Researcher: The target is a CopC domain-containing protein.

Target sequence: MKNILAILFSSFGLSAWAGPFLVTAEEMLASHNAPPQFTSKSVAVQDAPSIELTAPKLSTPVSSPTSIELRFQPKAPSTVKPESFRVLYGAFGLDITKRLLSVAKVSEMGVFVQEASLPKGRHKLTMVVEDSAGRKGNRTVEFDVN

Starting binder sequence: MELRELMREFAERFGVPLPPLDEDLDDEDEELIETLRSYYEELEAAEDEDDDAIRRQAYPYLQYIYTIARARARAQ

The predicted pose of the binder on its target:
Amino acid sequence: MKNILAILFSSFGLSAWAGPFLVTAEEMLASHNAPPQFTSKSVAVQDAPSIELTAPKLSTPVSSPTSIELRFQPKAPSTVKPESFRVLYGAFGLDITKRLLSVAKVSEMGVFVQEASLPKGRHKLTMVVEDSAGRKGNRTVEFDVN
Amino acid sequence: MELRELMREFAERFGVPLPPLDEDLDDEDEELIETLRSYYEELEAAEDEDDDAIRRQAYPYLQYIYTIARARARAQ
């Protein structure tokens, strides 16, 4: 009769699909239970660097996988410290920086990810970067993935 | 510091219940350790808030860390 090891194979096959996702469905779903931010007094710091999301466009739901392009705009004469770049996921602010950096190119000019896979649903990302004067700029985006 | 040690320290520091810590949580989960440290720093810096407000924020922070840690342990 057929080898029962096929049961084991099919279970592991499913987990191989989830490996390259930027966040898991469980991380996304858990983020929906966040309370209001306790200290979200994100008063804009004068002359902090700004962060522009140039791709993907968020006016319509995003297809996965997608490229991600960020552009840093420091206030001259300050420059961006690329090593300060952080990415926080969801309202709980899960720090996913290291996993993003494994697939990103980061420089003083910005961040590029060629392919980011995300589960279908609603997502929130907060990007943070410092300039050479220690001023922190941040940008939060919310979007839907098909 | 290991994730479960930091969770115990957080729970004690902010006076919130410790979730069940079972043996298959990844004590070396750097993402969760960094995230929990950022919560610790946020709550320590909130000098203007009373203790009850801090506890109301600390509890869901700790529960979130536990939820993600447990989900990761079960996906192995």

Modeller: Every structure and binding outcome here is a computed prediction, not a measurement.

Researcher: What does glutamate in place of the binder's Asp50 do?

Modeller: Predicted binding is essentially unchanged, so the starting design remains our baseline. Neither acid makes a lasting contact with the target from this loop position.

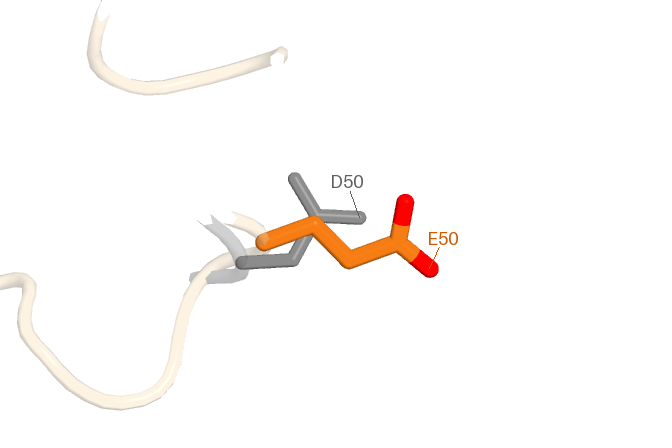
Glutamate in place of Asp50, with the old side chain gray and the new one orange; target residues, blue in the close-ups, are too distant to appear here. Each close-up shows one of several predicted models, with close polar atoms joined by dashes; the discussion ignores those that don't recur across predictions.

Researcher: What about glutamine in place of Glu31 together with proline in place of Leu43, both in the binder's second helix?

Modeller: That variant ranks far lower. In the baseline, Glu31 forms a salt bridge with target Arg99 and Leu43 rests against target Phe38, but the variant cannot be placed reliably on the target. Glutamine removes a charge and proline tends to break helices, so either could be responsible.

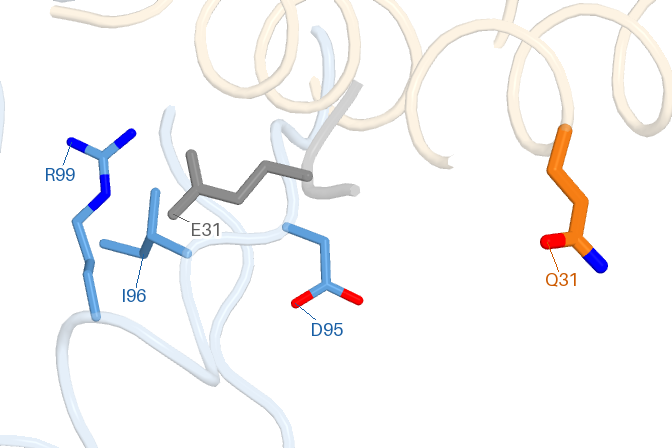
Glutamine in place of Glu31, overlaid on the baseline pose, with target Asp95, Ile96 and Arg99.

Researcher: And aspartate in place of Glu30, in the same helix?

Modeller: Predicted affinity is about the same. Both acids form a salt bridge with target Lys98, so the shorter side chain seems to suffice. The baseline keeps Glu30.

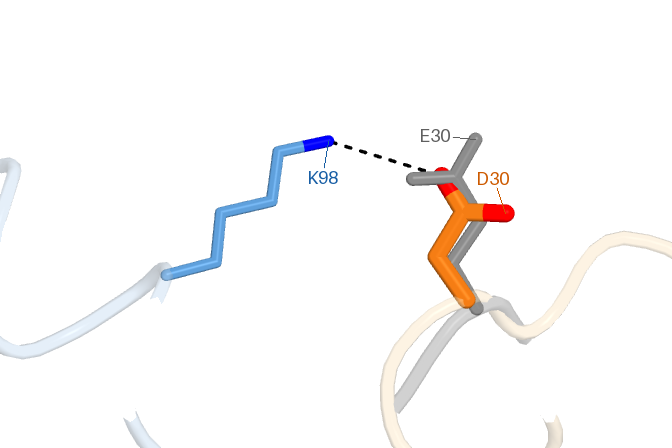
Aspartate in place of Glu30, with target Lys98.

Researcher: How does leucine in place of Ala46, in the loop after that helix, fare?

Modeller: It ranks about level with the baseline and is not kept. Leucine touches target Phe38, as alanine does. Binder Gln57 gains a hydrogen bond to that residue's backbone while binder Leu43 loses touch with it, so the extra bulk may simply trade contacts.

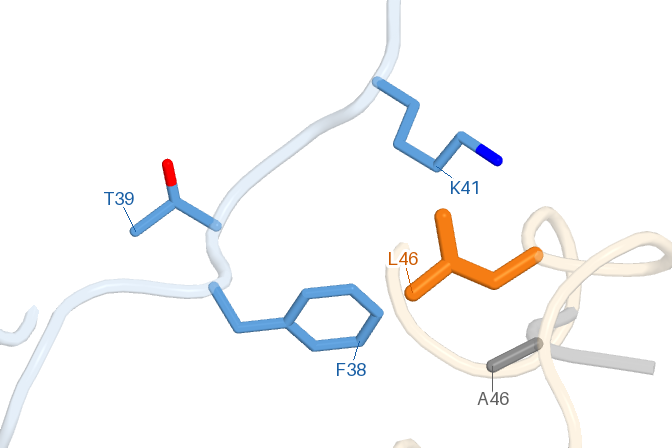
Leucine in place of Ala46, with target Phe38, Thr39 and Lys41.

Researcher: What happens with glycine in place of the binder's Glu49?

Modeller: Predicted binding is effectively unchanged, and the baseline stands. This loop position and binder Leu43 both lose contact with target Phe38, while binder Gln57 again bonds to its backbone. The glutamate side chain appears dispensable.

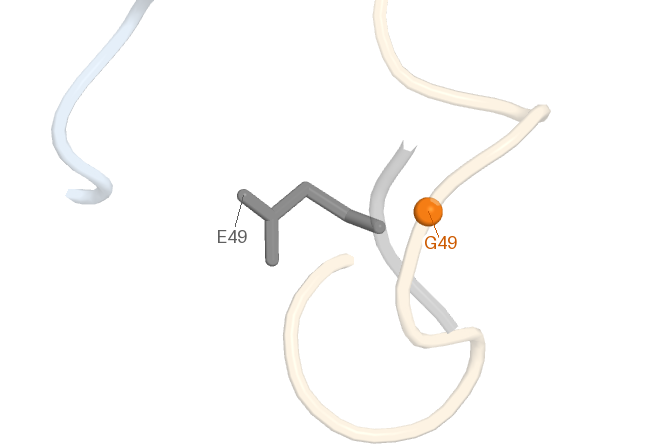
Glycine in place of Glu49, with the earlier binder overlaid on the new pose and no target residue near enough to draw.

Researcher: Back in the second helix, what about aspartate in place of Glu34?

Modeller: The model finds it about equally likely to bind, so it is not adopted. Glu34 only grazes target Arg86. Aspartate forms a salt bridge with target Lys98 but also lies against the negatively charged target Asp95, so attraction and repulsion may cancel.

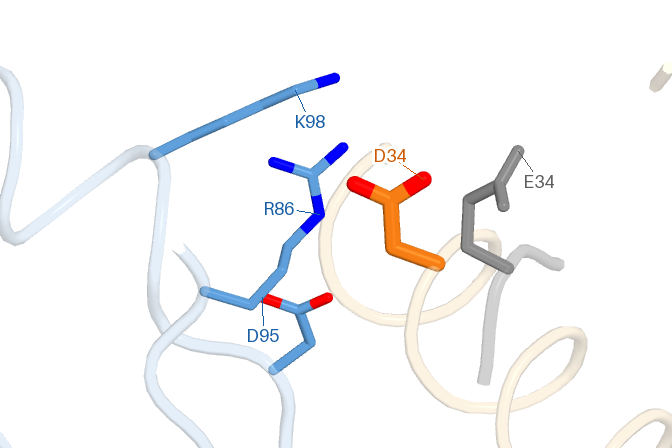
Aspartate in place of Glu34, with target Arg86, Asp95 and Lys98.

Researcher: And alanine in place of Glu34?

Modeller: This substitution is predicted to strengthen binding, and it enters the baseline. Where glutamate brushes target Arg86, alanine sits against target Asp95. Since aspartate reaches the same residue without benefit, the likely advantage is a close fit that brings no negative charge near that acid.

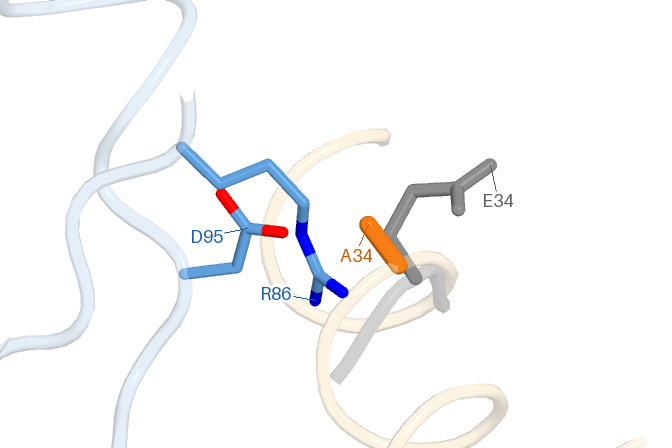
Alanine in place of Glu34, with target Arg86 and Asp95.

Researcher: On that baseline, what does glutamate in place of Leu43 do?

Modeller: Predicted affinity is far lower, so leucine stays. Glutamate finds no stable partner and the binder shifts: its Tyr39 lets go of target Phe92, and its Ala46 leaves target Phe38. New contacts from binder Pro60 and Ile68 do not compensate. A charge probably suits the nonpolar surroundings of that Phe38 ring poorly.

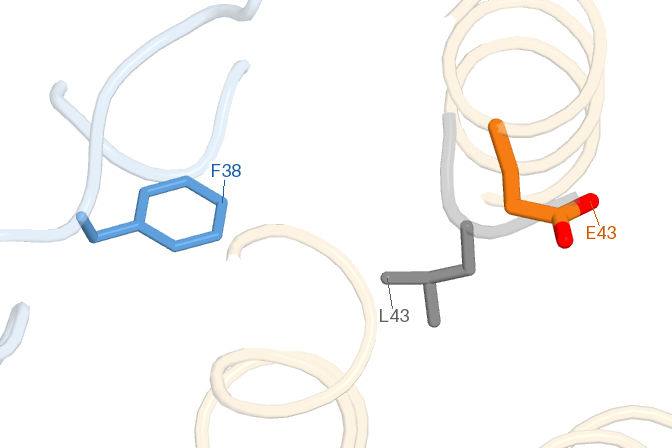
Glutamate in place of Leu43, with target Phe38.

Researcher: How about arginine in place of Ser38, in the binder's second helix?

Modeller: It ranks about the same, and the baseline keeps serine. Serine scarcely reaches target Arg86, whereas arginine lies against target Leu88 and Gly93 and hydrogen-bonds to the backbone of target Phe92 and Gly93. The cost of immobilizing a long, flexible side chain may offset those contacts.

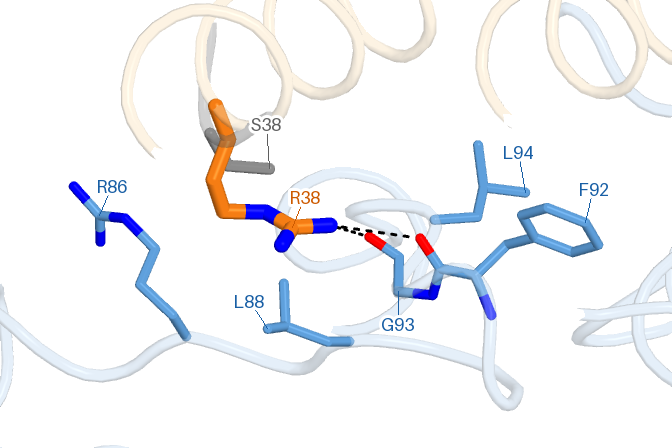
Arginine in place of Ser38, with target Arg86, Leu88, Phe92, Gly93 and Leu94.

Researcher: What comes of aspartate in place of the binder's Glu31?

Modeller: Predicted binding is sharply reduced, and glutamate stays. Aspartate retains the salt bridge to target Arg99 and even avoids glutamate's closeness to the like-charged target Glu27, so the contacts do not explain the drop. Side-chain reach may matter more here than at binder position 30.

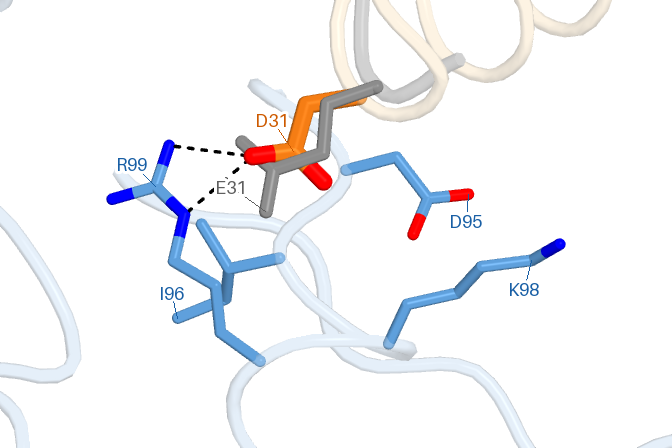
Aspartate in place of Glu31, with target Asp95, Ile96, Lys98 and Arg99.

Researcher: In the binder's third helix, what about histidine in place of Tyr61 with leucine in place of Tyr64?

Modeller: By the model, that variant is less likely to bind, and it is set aside. Tyr61 hydrogen-bonds to target Gln37 and touches target Phe92, while Tyr64 covers target Ala30, Phe92 and Leu94. In a shifted pose, histidine meets target Pro35 and Phe38, leucine meets target Pro35 and Phe92, and binder Ala46 and Glu49 come away from target Phe38. Smaller side chains may fill this surface less well, though their separate effects are unknown.

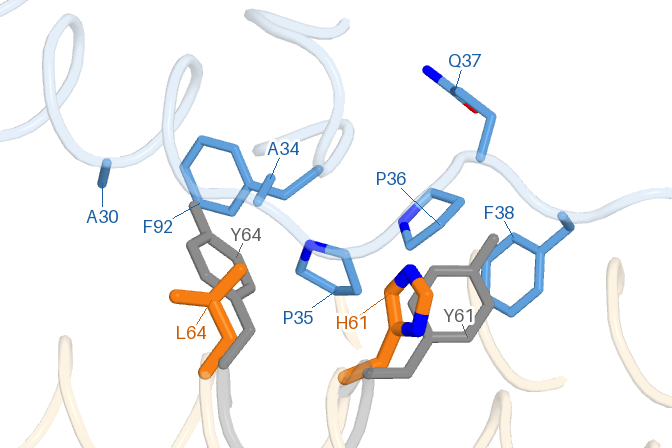
Histidine in place of Tyr61 and leucine in place of Tyr64, with target residues including Ala30, Pro35, Gln37, Phe38 and Phe92.

Researcher: And phenylalanine in place of Tyr61, on its own?

Modeller: Predicted affinity is higher, making this the baseline. The ring stays against target Phe92, and the hydrogen bond to target Gln37 goes with the hydroxyl. Binder Pro60 and Ile68 gain contact with target Phe92 and Glu27 respectively, though binder Tyr39 loses its bond to the target backbone. A purely nonpolar ring seems to settle better here.

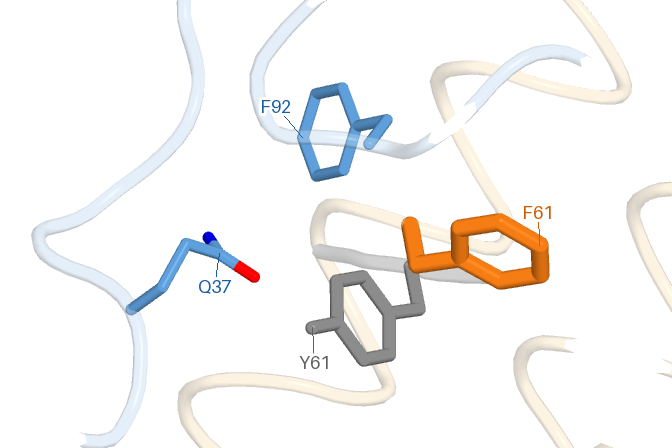
Phenylalanine in place of Tyr61, with target Gln37 and Phe92.

Researcher: One helical turn earlier, what does methionine in place of Gln57 do?

Modeller: It leaves predicted binding about unchanged, so glutamine remains. Gln57 hydrogen-bonds to target Gln37 and the backbone of target Pro36, and touches target Phe38. Methionine lies along the target from Pro35 to Phe38, and this broader packing may make up for the lost bonds.

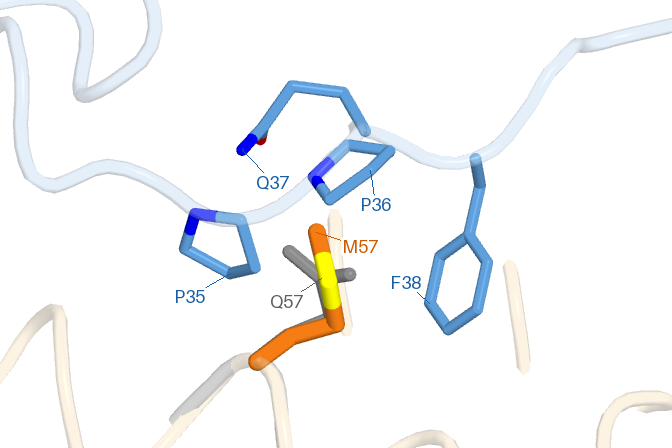
Methionine in place of Gln57, with target Pro35, Pro36, Gln37 and Phe38.

Researcher: How does tyrosine in place of the binder's Glu31 compare?

Modeller: It is predicted to weaken binding and is not kept. The salt bridge to target Arg99 gives way to contacts with target Gly93 and Leu94 and a bond to the backbone of target Phe92. The binder moves, separating its Glu30 from target Lys98 and its Thr35 from target Leu94 and Asp95, while gaining contacts with the target's Phe38 and Phe92. Glutamate may help hold this helix in position.

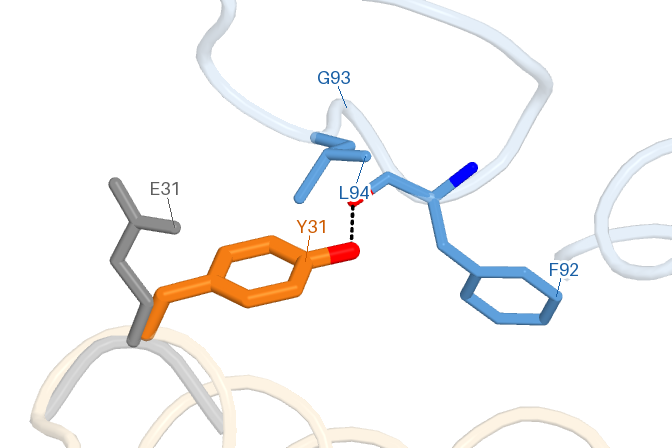
Tyrosine in place of Glu31, with the earlier binder overlaid on the new pose, beside target Phe92, Gly93 and Leu94.

Researcher: What about arginine in place of Ser38 combined with lysine in place of Glu42, both in the second helix?

Modeller: Predicted binding is improved, and both join the baseline. Neither old side chain holds a contact with the target. Arginine now touches target Leu88 and forms a salt bridge with target Asp95, despite the positive target Arg86 nearby. Lysine hydrogen-bonds to target Gln37, against which binder Tyr39 also settles. Arginine alone makes little difference on an earlier baseline, but no variant isolates lysine, so the credit goes to the pair.

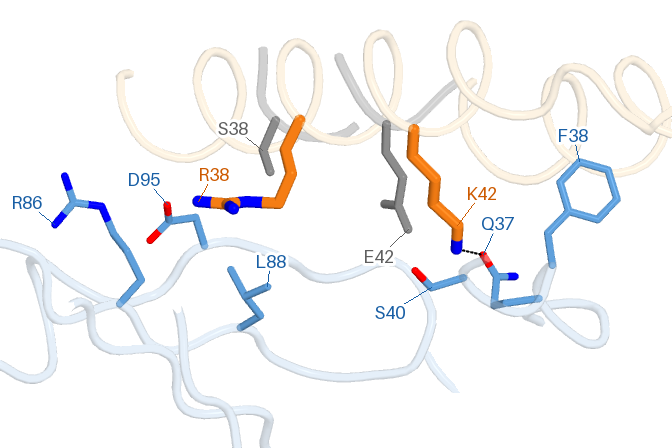
Arginine in place of Ser38 and lysine in place of Glu42, with target residues including Gln37, Arg86, Leu88 and Asp95.

Researcher: What happens with tyrosine in place of the binder's Gln57?

Modeller: The variant ranks lower, leaving the baseline as it is. Tyrosine touches target Gln37 and Phe38 but lacks glutamine's hydrogen bonds, and binder Tyr39 and Lys42 lose contacts with target Gln37. Because methionine is tolerated without those bonds, the bulky, rigid ring is the likelier problem.

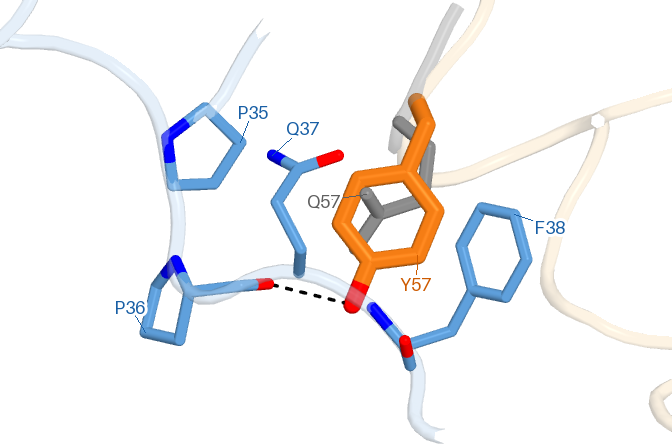
Tyrosine in place of Gln57, with target Pro35, Pro36, Gln37 and Phe38.

Researcher: And tyrosine in place of the binder's Phe61, restoring the original residue in this setting?

Modeller: Predicted affinity is much lower, so phenylalanine stays. Tyrosine still touches target Phe92 and regains its hydrogen bond to target Gln37, and binder Arg38 adds bonds to the target backbone. However, binder Tyr39 loses its hold on target Gln37, and binder Ala53 leaves target Phe38. The hydroxyl may compete for that glutamine; both direct comparisons favor the ring without it.

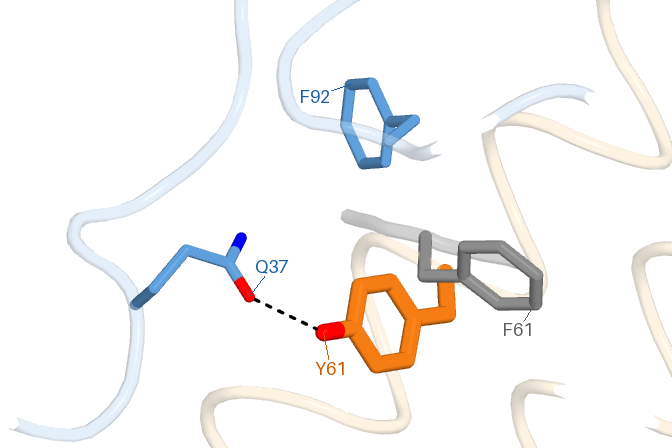
Tyrosine in place of Phe61, with target Gln37 and Phe92.

Researcher: What does arginine in place of the binder's Tyr64 do?

Modeller: The model makes binding less likely, and tyrosine is retained. Its ring spans target Ala30, Ser31 and Phe92. Arginine still touches target Phe92 and bonds to the backbone of target Ala30, but the pose changes and binder Tyr39 loses contacts with target Gln37 and Phe92. The broad aromatic face probably helps seat the binder.

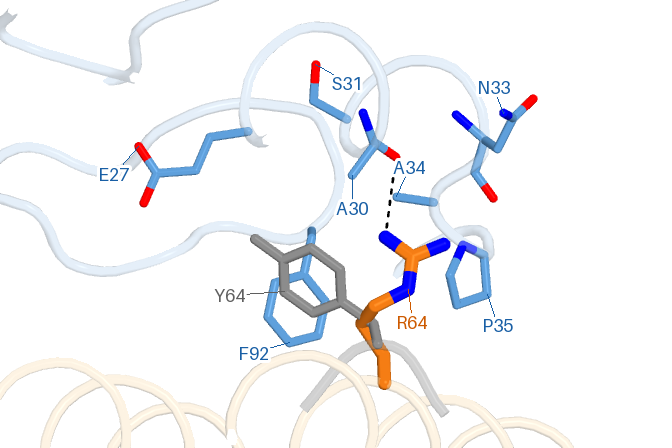
Arginine in place of Tyr64, with target residues including Glu27, Ala30, Ser31 and Phe92.

Researcher: How about aspartate in place of Glu30 with tyrosine in place of Thr35, in the binder's second helix?

Modeller: Together they are predicted to weaken binding greatly, and neither is kept. Thr35 touches target Leu94 and bonds to the backbone of target Asp95. Tyrosine bonds instead to the backbone of target Phe92 and Leu94, aspartate fails to keep the salt bridge with target Lys98, and binder Arg38 leaves target Leu88. Aspartate alone is tolerated in the starting design, which casts suspicion on tyrosine's bulk without proving it responsible.

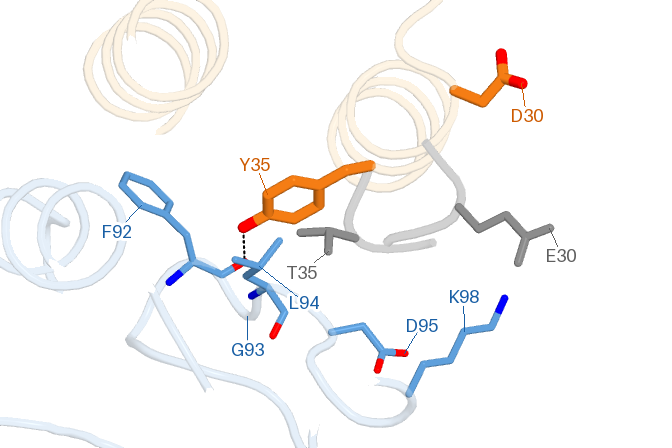
Aspartate in place of Glu30 and tyrosine in place of Thr35, with target Phe92, Gly93, Leu94, Asp95 and Lys98.

Researcher: Which design ranks highest overall?

Modeller: The one with alanine in place of Glu34, arginine in place of Ser38, lysine in place of Glu42 and phenylalanine in place of Tyr61. Its predicted affinity is far higher than the starting design's, and its interface is modelled with confidence.

Final binder sequence: MELRELMREFAERFGVPLPPLDEDLDDEDEELIATLRRYYEKLEAAEDEDDDAIRRQAYPFLQYIYTIARARARAQ

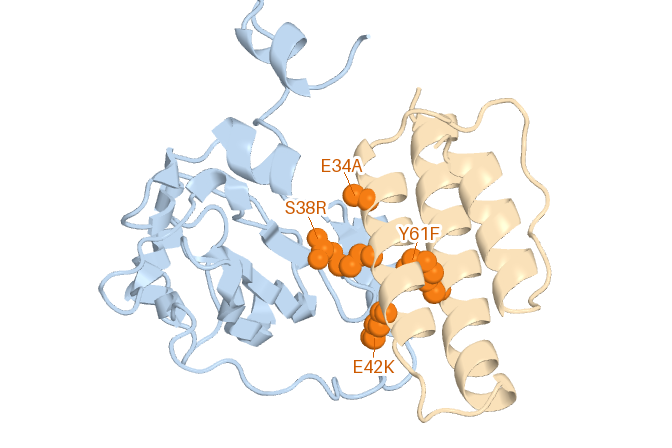
The whole final complex, with the target pale blue, the binder pale orange and side chains that differ from the start as orange spheres.

Researcher: So what does this target want from a binder?

Modeller: The predictions favor nonpolar packing around the target's Phe38 and Phe92, with polar and charged contacts alongside. On the binder, that means leucine at 43, phenylalanine at 61 and tyrosine at 64, supported by Tyr39. Position 57 suits a flexible side chain such as glutamine or methionine.

Along the binder's second helix, they favor an acid at 30 for target Lys98, glutamate specifically at 31 for target Arg99, and compact, uncharged Ala34 and Thr35 against the target's Leu94 and Asp95 stretch. Binder Arg38 and Lys42 are favored as a pair, reaching target Asp95 and Gln37 respectively.

The binder's loop positions 46, 49 and 50 tolerate the substitutions tried, without gain. The predictions argue against shortening or replacing its Glu31, an acid at 43, a hydroxyl on the ring at 61, a bulky ring at 57 and arginine at 64. Proline at 43 and tyrosine at 35 also look risky, though each appears only alongside another substitution.